The nanobody described here covers a patch of strands and loops on a peptidase inhibitor family I36 protein. This surface presents two tyrosines and an isoleucine alongside polar side chains, among them an aspartate, a histidine, a threonine and a lysine.

Target sequence: MKLRMWPLCAVSALAMLFPVTAAQAAPAAAAPACPGGSVCFYSGSDYSGKSWEWTANSGYRDLPPALHDHVGSFVANTDACFIAYQPTEKRAVHNGDWRRDYRGDFGGRMDGVGPGHC

Starting binder sequence: EVQLLESGGGEVQPGGSLRLSCAASGFTFSASFLSWYRQAPGKQREWVSTIFNNGLTFYAESVKGRFTISRDNAKNTLYLQMSSLRAEDTAVYYCATLLSRRVQITSPSYYDYWGQGTLVTVKP

Here is the predicted structure of the unmutated complex.
């Protein structure tokens, strides 16, 4: 006389399968084309806002007024020296450097750019 | 009253040297940004060089390596040492100062005060 009792508790939970929409990562915004020998500046983060291209062979230049203290992003395809005027400070930048969000760093106070000898 | 007075202009042969001076008064010279500009006949006023209050210097590409800007805060005097002069350096040279917080050193419309100029002629 062998009694086998197996308690099978099958809990059938009808889970409504809503697709979890993974937040699609926006495609990483490719930097707009920036020519070799140039630095491309943007007033907003992620290469947005007003833009300005500086070429190294033009020598030292002021940033346009819209970008003074207001560089939100940049792409450097040459060596450069970024310059704040007051107080005066320099930052070396190298060919291949980039920042998607630069306002909280030197971009928030820079005023000029020159060739890569800081 | 702000005053800027240039001196040291004159005639020179190609390859020669001149030193320009700009005597300044009426403002805190040591706290200012100071520039040289030049204007050749029939041309727009052109930026030459700037010296910052901390001594940092910038030059137009056309003069880099030939011209040296300097300042003497004890004498309230700005200088431009010009060497290896060429015919295209012939111009009236102006000193200018910029007292504004919003600074554009290569744009003449941003300068508050100008001297009357000194003529430099490089003979052909």
């Amino acid at each position: 006389m062998k009694l086998r009792m197996w308690p099978l508790c099958a809990v059938s939970a009808l889970a409504m399968l809503f697709p979890v929409t993974a937040a699609q990562a926006a495609p990483a915004a490719a930097a707009p084309a920036c020519p070799g020998g140039s630095v491309c500046f943007y007033s907003g983060s992620d290469y947005s806002g007003k833009s300005w291209e500086w070429t190294a062979n033009s020598g030292y230049r002021d940033l346009p007024p819209a970008l003074h203290d207001h560089v939100g992003s940049f792409v450097a395809n040459t060596d450069a020296c970024f310059i704040a005027y007051q107080p005066t400070e320099k930052r070396a930048v190298h060919n291949g450097d980039w920042r998607r969000d630069y306002r909280g760093d030197f971009g928030g106070r820079m005023d000029g750019v020159g060739p890569g000898h800081c | 009253e702000v005053q800027l007075l240039e001196s040291g202009g004159g005639e020179v042969q190609p390859g020669g040297s001149l030193r320009l001076s700009c005597a300044a008064s009426g403002f805190t010279f040591s706290a200012s940004f100071l520039s040289w500009y030049r204007q050749a006949p029939g041309k727009q006023r052109e930026w030459v060089s700037t010296i910052f209050n901390n001594g940092l210097t910038f030059y137009a590409e056309s003069v880099k390596g030939r011209f040296t800007i300097s300042r003497d805060n004890a004498k309230n005097t700005l200088y431009l040492q010009m060497s290896s002069l060429r015919a295209e350096d012939t111009a009236v040279y102006y000193c200018a100062t910029l007292l504004s917080r919003r600074v554009q050193i290569t744009s003449p419309s941003y300068y508050d005060y100008w001297g009357q100029g000194t003529l430099v002629t490089v003979k052909p």

At the start, the binder's CDR2 lies against target Y60, I83, Y85, T88 and K90, while CDR3 meets the same tyrosines and target D62, L63 and H68. Every structure is computed, and every effect reflects a model's assessment of the interface rather than a measurement. Each candidate is made from the incumbent, the best design so far, and compared with it. Mutated positions always belong to the binder.

## Candidate 1

V to D at position 103 and I to F at position 105 replace two residues that touch target Y85. Binder I105 also meets target Y60 and hydrogen-bonds through its backbone to target D62. Computed binding goes down. No reliable pose emerges, but a charge and a bulky ring may fit poorly beside the tyrosines.

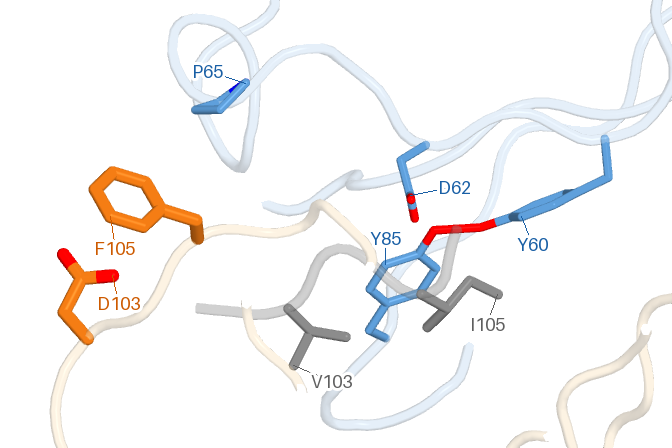
Positions 103 (V to D) and 105 (I to F) are overlaid on the incumbent's pose, with old side chains gray, new ones orange and target Y60, D62, P65 and Y85 blue. Only one of the repeated predictions is pictured each time, with dashes for its possible hydrogen bonds; some don't hold up in repeat predictions, and the text doesn't count them.

## Candidate 2

F to Y at position 52 alters a ring resting on target Y85 and T88, and I to D at position 105 alters the contact with both target tyrosines. The candidate is a poorer predicted binder. Its placement is uncertain, though burying an aspartate near target D62 would plausibly be costly.

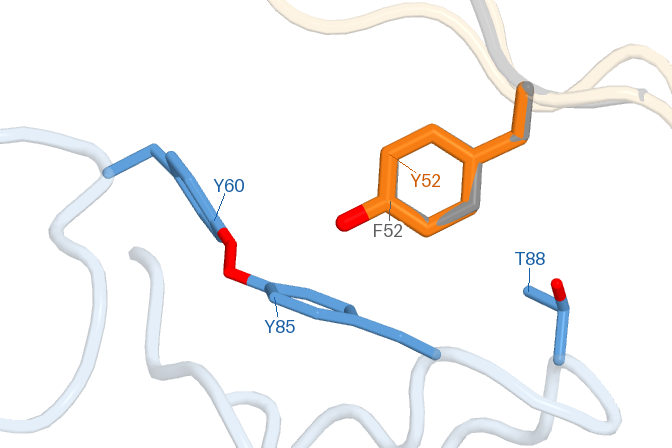
F to Y at position 52, overlaid on the incumbent's pose beside target Y60, Y85 and T88.

## Candidate 3

F to L at position 52, which faces target Y85 and T88, accompanies R to G at position 102, which has no steady partner. By the model, this variant is less likely to bind. Without a dependable pose, reduced packing and a more flexible CDR3 remain conjectures.

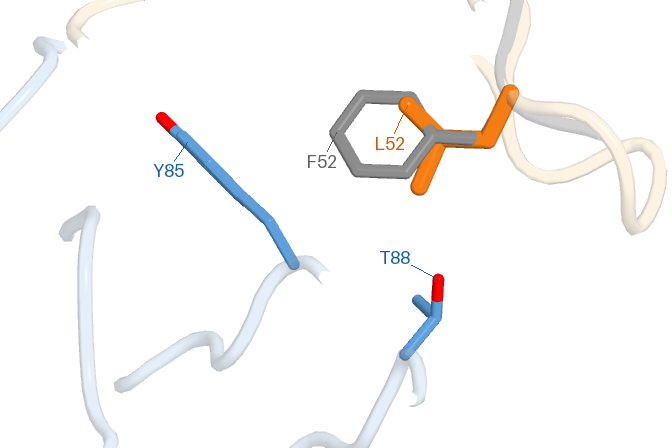
F to L at position 52, overlaid on the incumbent's pose beside target Y85 and T88.

## Candidate 4

F to N at position 52 removes the ring beside target Y85 and T88. Q to R at position 104 replaces a residue that touches target D62 and hydrogen-bonds to target H68 and the L63 backbone. A weaker binder is expected. The model cannot place it confidently; lost nonpolar packing or disturbed hydrogen bonds could be responsible.

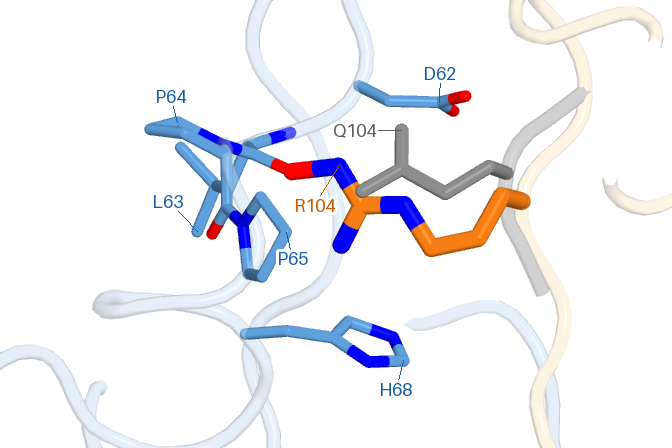
Q to R at position 104, with target D62, L63 and H68.

## Candidate 5

F to T at position 52 and F to Y at position 58 change two CDR2 rings, the first on target Y85 and T88, the second on target Y60 and I83. Computed binding falls. The geometry is unresolved, but both mutations add polarity where nonpolar packing may be preferred.

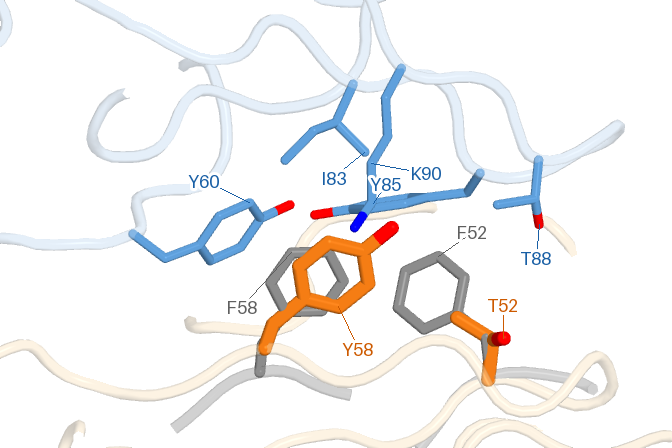
Positions 52 (F to T) and 58 (F to Y), with target Y60, I83, Y85 and T88.

## Candidate 6

L to G at position 56 removes a side chain lying on target T88 and K90, while I to P at position 105 affects contacts with target Y60, D62 and Y85. The result is a poorer predicted binder, with no trustworthy pose. Proline lacks a backbone NH and glycine offers little to pack, so either could contribute.

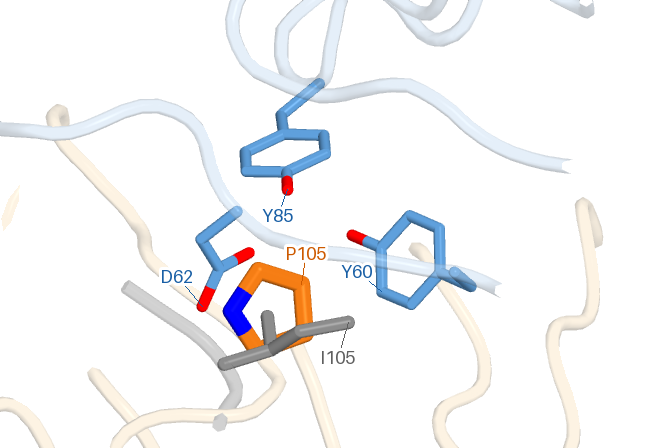
I to P at position 105, with target Y60, D62 and Y85.

## Candidate 7

F to Y at position 52 is paired with N to L at position 54. Both old residues touch target T88, and the phenylalanine also meets target Y85. The model rates binding as less likely. It settles on no clear arrangement, so contacts cannot explain the result.

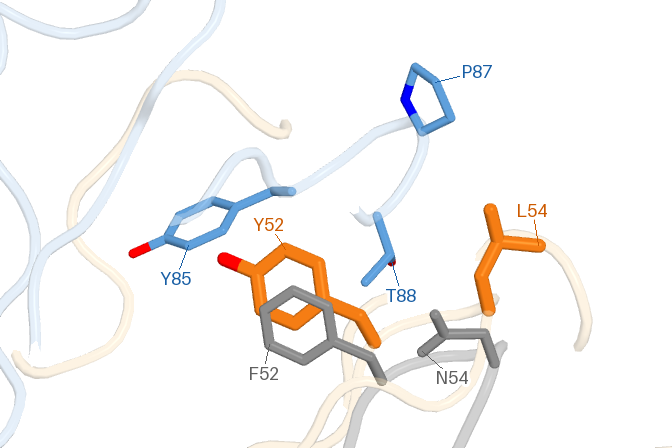
Positions 52 (F to Y) and 54 (N to L), with target Y85, P87 and T88.

## Candidate 8

R to T at position 102 changes a residue without a consistent contact, and I to H at position 105 changes one against target Y60, D62 and Y85. This candidate is expected to be a weaker binder. Its pose is doubtful, but a polar ring may substitute poorly for isoleucine.

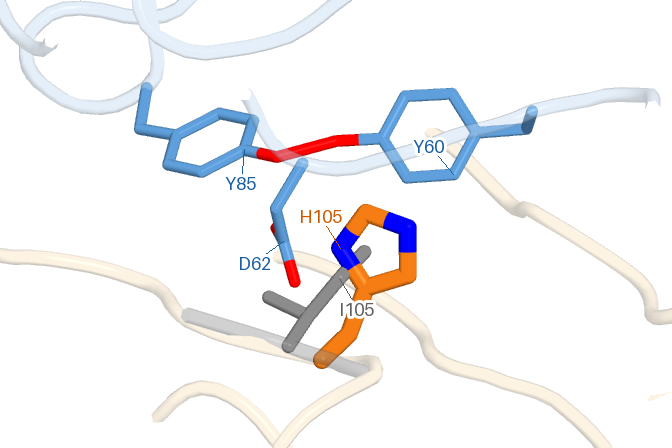
I to H at position 105, overlaid on the incumbent's pose beside target Y60, D62 and Y85.

## Candidate 9

F to I at position 52 and N to Q at position 54 replace two neighbours of target T88. Computed binding is about unchanged, and the starting design remains the incumbent. Binder I52 keeps the contact with target Y85, but neither new residue holds target T88. A hydrogen bond to that threonine from binder N53 may compensate.

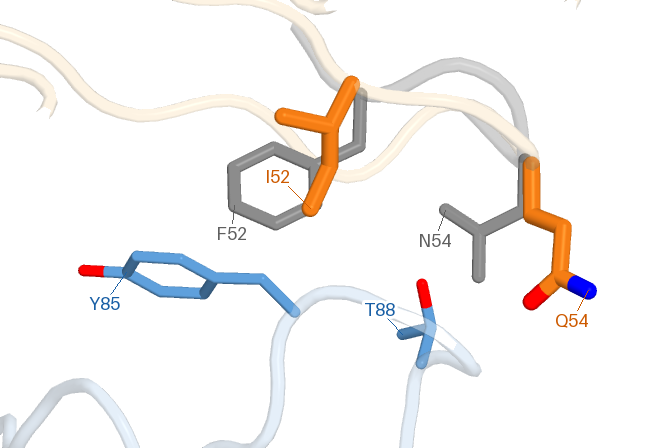
Positions 52 (F to I) and 54 (N to Q), with target Y85 and T88.

## Candidate 10

N to T at position 54 changes a residue resting on target T88, and S to N at position 107 changes one grazing target D62. Computed binding goes up sharply, and both mutations are carried forward. The new side chains only brush those same partners, while binder V103 shifts from target Y85 to H68. These modest changes do not explain so large a gain.

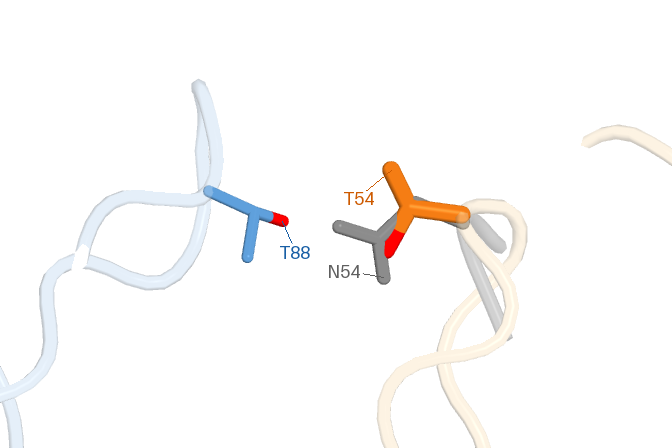
N to T at position 54, with target T88.

## Candidate 11

I to L at position 105, against target Y60, D62 and Y85, comes with N to D at position 107, at the edge of target D62. The variant is a much poorer predicted binder. Leucine preserves the isoleucine's contacts, so repulsion between binder D107 and nearby target D62 is a plausible, though unisolated, cause.

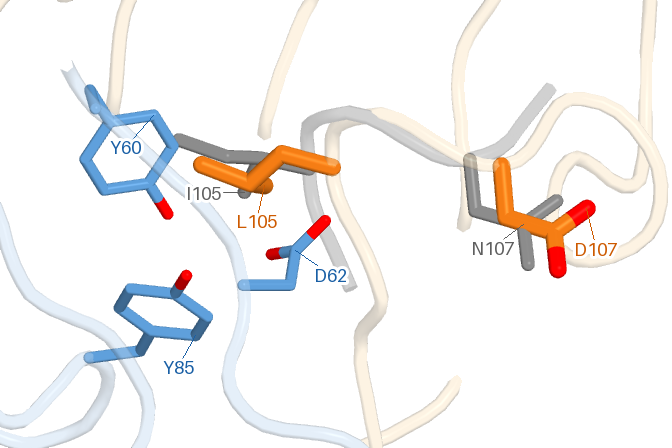
Positions 105 (I to L) and 107 (N to D), with target Y60, D62 and Y85.

## Candidate 12

T to Y at position 54 and N to H at position 107 replace residues lightly touching target T88 and D62, respectively. By the model, binding becomes far less likely. No convincing pose results; the larger rings may crowd the margins of the interface.

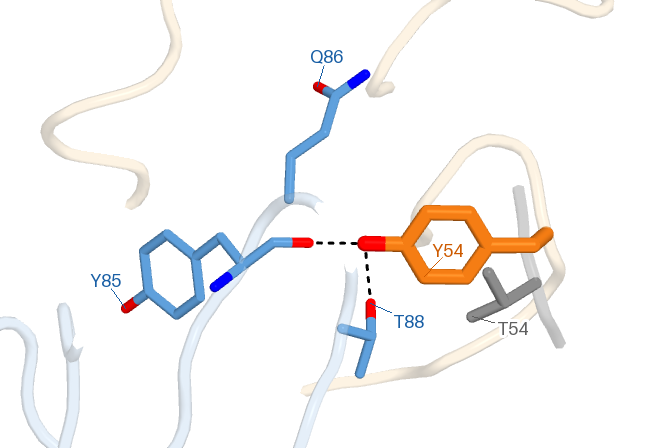
T to Y at position 54, with target Y85, Q86 and T88.

## Candidate 13

F to M at position 52 and F to N at position 58 remove the rings covering target Y85 and T88, and target Y60 and I83, respectively. A far weaker binder is expected. Its orientation is uncertain, perhaps because CDR2 gives up too much nonpolar surface.

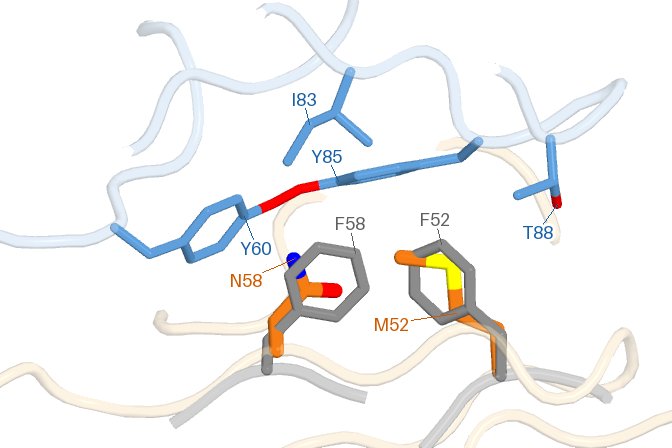
Positions 52 (F to M) and 58 (F to N), with target Y60, I83, Y85 and T88.

## Candidate 14

Y to R at position 59 changes a residue skimming target Y60. T to F at position 106 replaces one that hydrogen-bonds to target D62 through both side chain and backbone. This is a far better predicted binder and becomes the incumbent.

Binder F106 keeps the backbone bond and lies against target Y60, R61 and D62, whereas binder R59 only grazes target Y60 and C118. Broader packing by the ring probably outweighs the lost hydroxyl bond, although the two mutations are not tested separately.

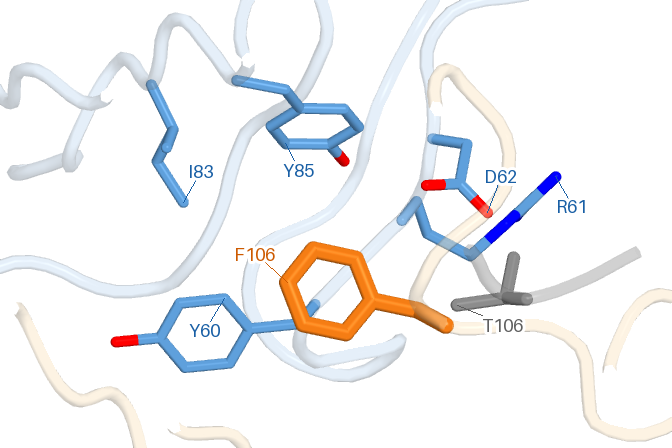
T to F at position 106, with target Y60, R61 and D62.

## Candidate 15

V to Y at position 103 alters a contact with target H68, and F to T at position 106 removes the ring from target Y60, R61 and D62. Computed binding drops steeply. Binder Y103 touches target H68 and D111 but lacks valine's backbone bond to the histidine. Threonine regains its side-chain bond to target D62 yet misses R61, suggesting that packing matters more here.

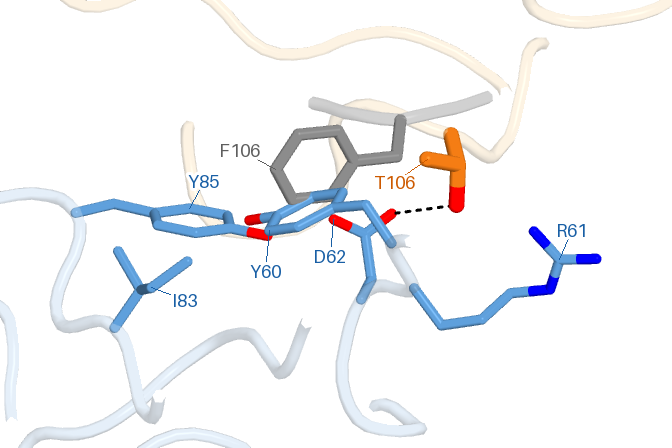
F to T at position 106, with target Y60, R61 and D62.

## Candidate 16

V to Y at position 103, beside target H68, now joins I to L at position 105, beside target D62 and Y85. Predicted binding stays about level, and the incumbent stands. Leucine keeps both contacts, and tyrosine still touches the histidine without the backbone bond. This tolerance points toward positions 107 and 106 as the sources of the losses in candidates 11 and 15, respectively.

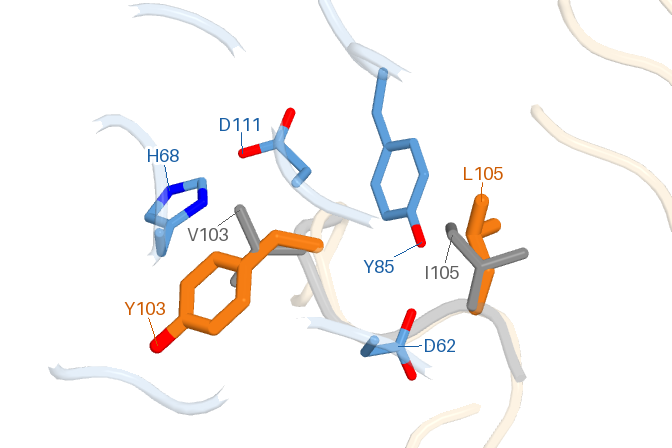
Positions 103 (V to Y) and 105 (I to L), with target D62, H68, Y85 and D111.

## Candidate 17

R to G at position 102 removes a side chain that just reaches target Y85 and Q86, and F to T at position 106 changes the contact with target Y60, R61 and D62. The model finds binding much less likely. No firm pose is available, but losing the ring and loosening CDR3 could both contribute.

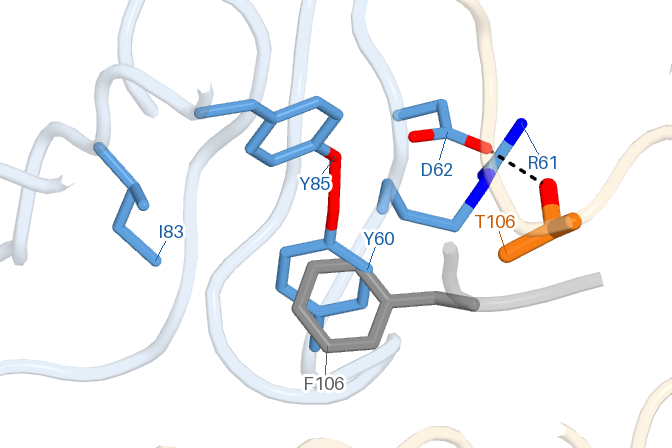
F to T at position 106, with target Y60, R61, D62, I83 and Y85.

## Candidate 18

F to L at position 52, on target Y85 and T88, is combined with V to D at position 103, on target H68. The candidate is expected to be a much weaker binder. Leucine retains only target Y85, while aspartate keeps valine's contacts. Thinner CDR2 packing or a negative charge near target D111 may account for the decline.

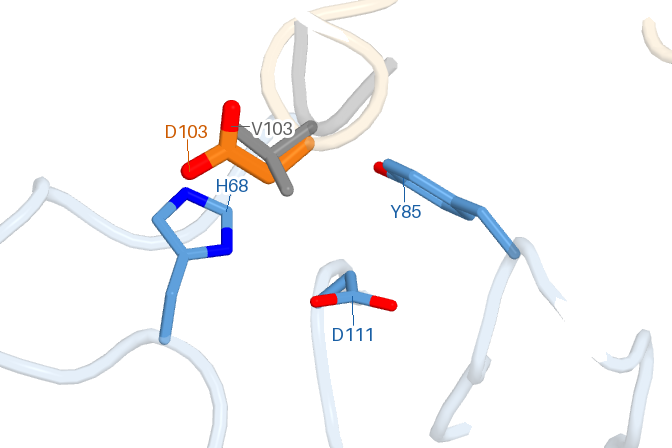
V to D at position 103, with target H68, Y85 and D111.

## The resulting design

Candidate 14 ranks best overall and is a far better predicted binder than the start. It carries N to T at position 54, Y to R at position 59, T to F at position 106 and S to N at position 107.

Final binder sequence: EVQLLESGGGEVQPGGSLRLSCAASGFTFSASFLSWYRQAPGKQREWVSTIFNTGLTFRAESVKGRFTISRDNAKNTLYLQMSSLRAEDTAVYYCATLLSRRVQIFNPSYYDYWGQGTLVTVKP

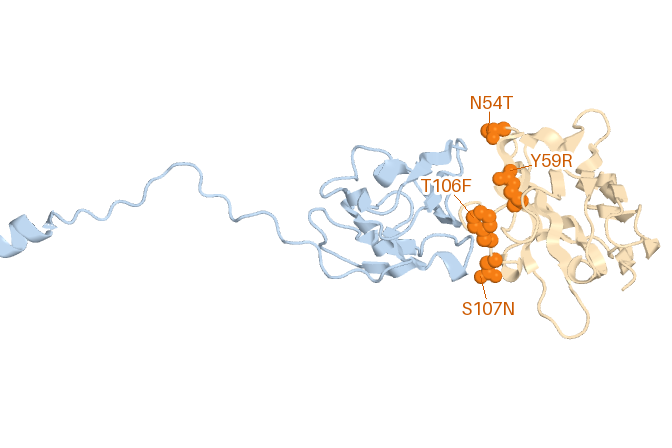
The whole final complex, with the target pale blue, the binder pale orange and side chains that differ from the start as orange spheres.

The predictions favor nonpolar cover for the target's tyrosines and their surroundings. Binder F33, F52 and I105 meet target Y85, binder W47, F58 and F106 meet target Y60, and binder L56 spans target T88 to K90. Hydrogen bonds supplement this packing, from binder T54 to target T88 and from the CDR3 backbone to target D62 and H68.

Because all mutations come in pairs, individual preferences are inferences. The favored pattern is phenylalanine at positions 58 and 106, phenylalanine or possibly isoleucine at 52, isoleucine or leucine at 105, valine or tyrosine at 103, and small, neutral polar residues at 54 and 107. The predictions argue against aspartate at 103, 105 or 107, rings or proline at 105, glycine at 56 or 102, and polar replacements for the interface phenylalanines.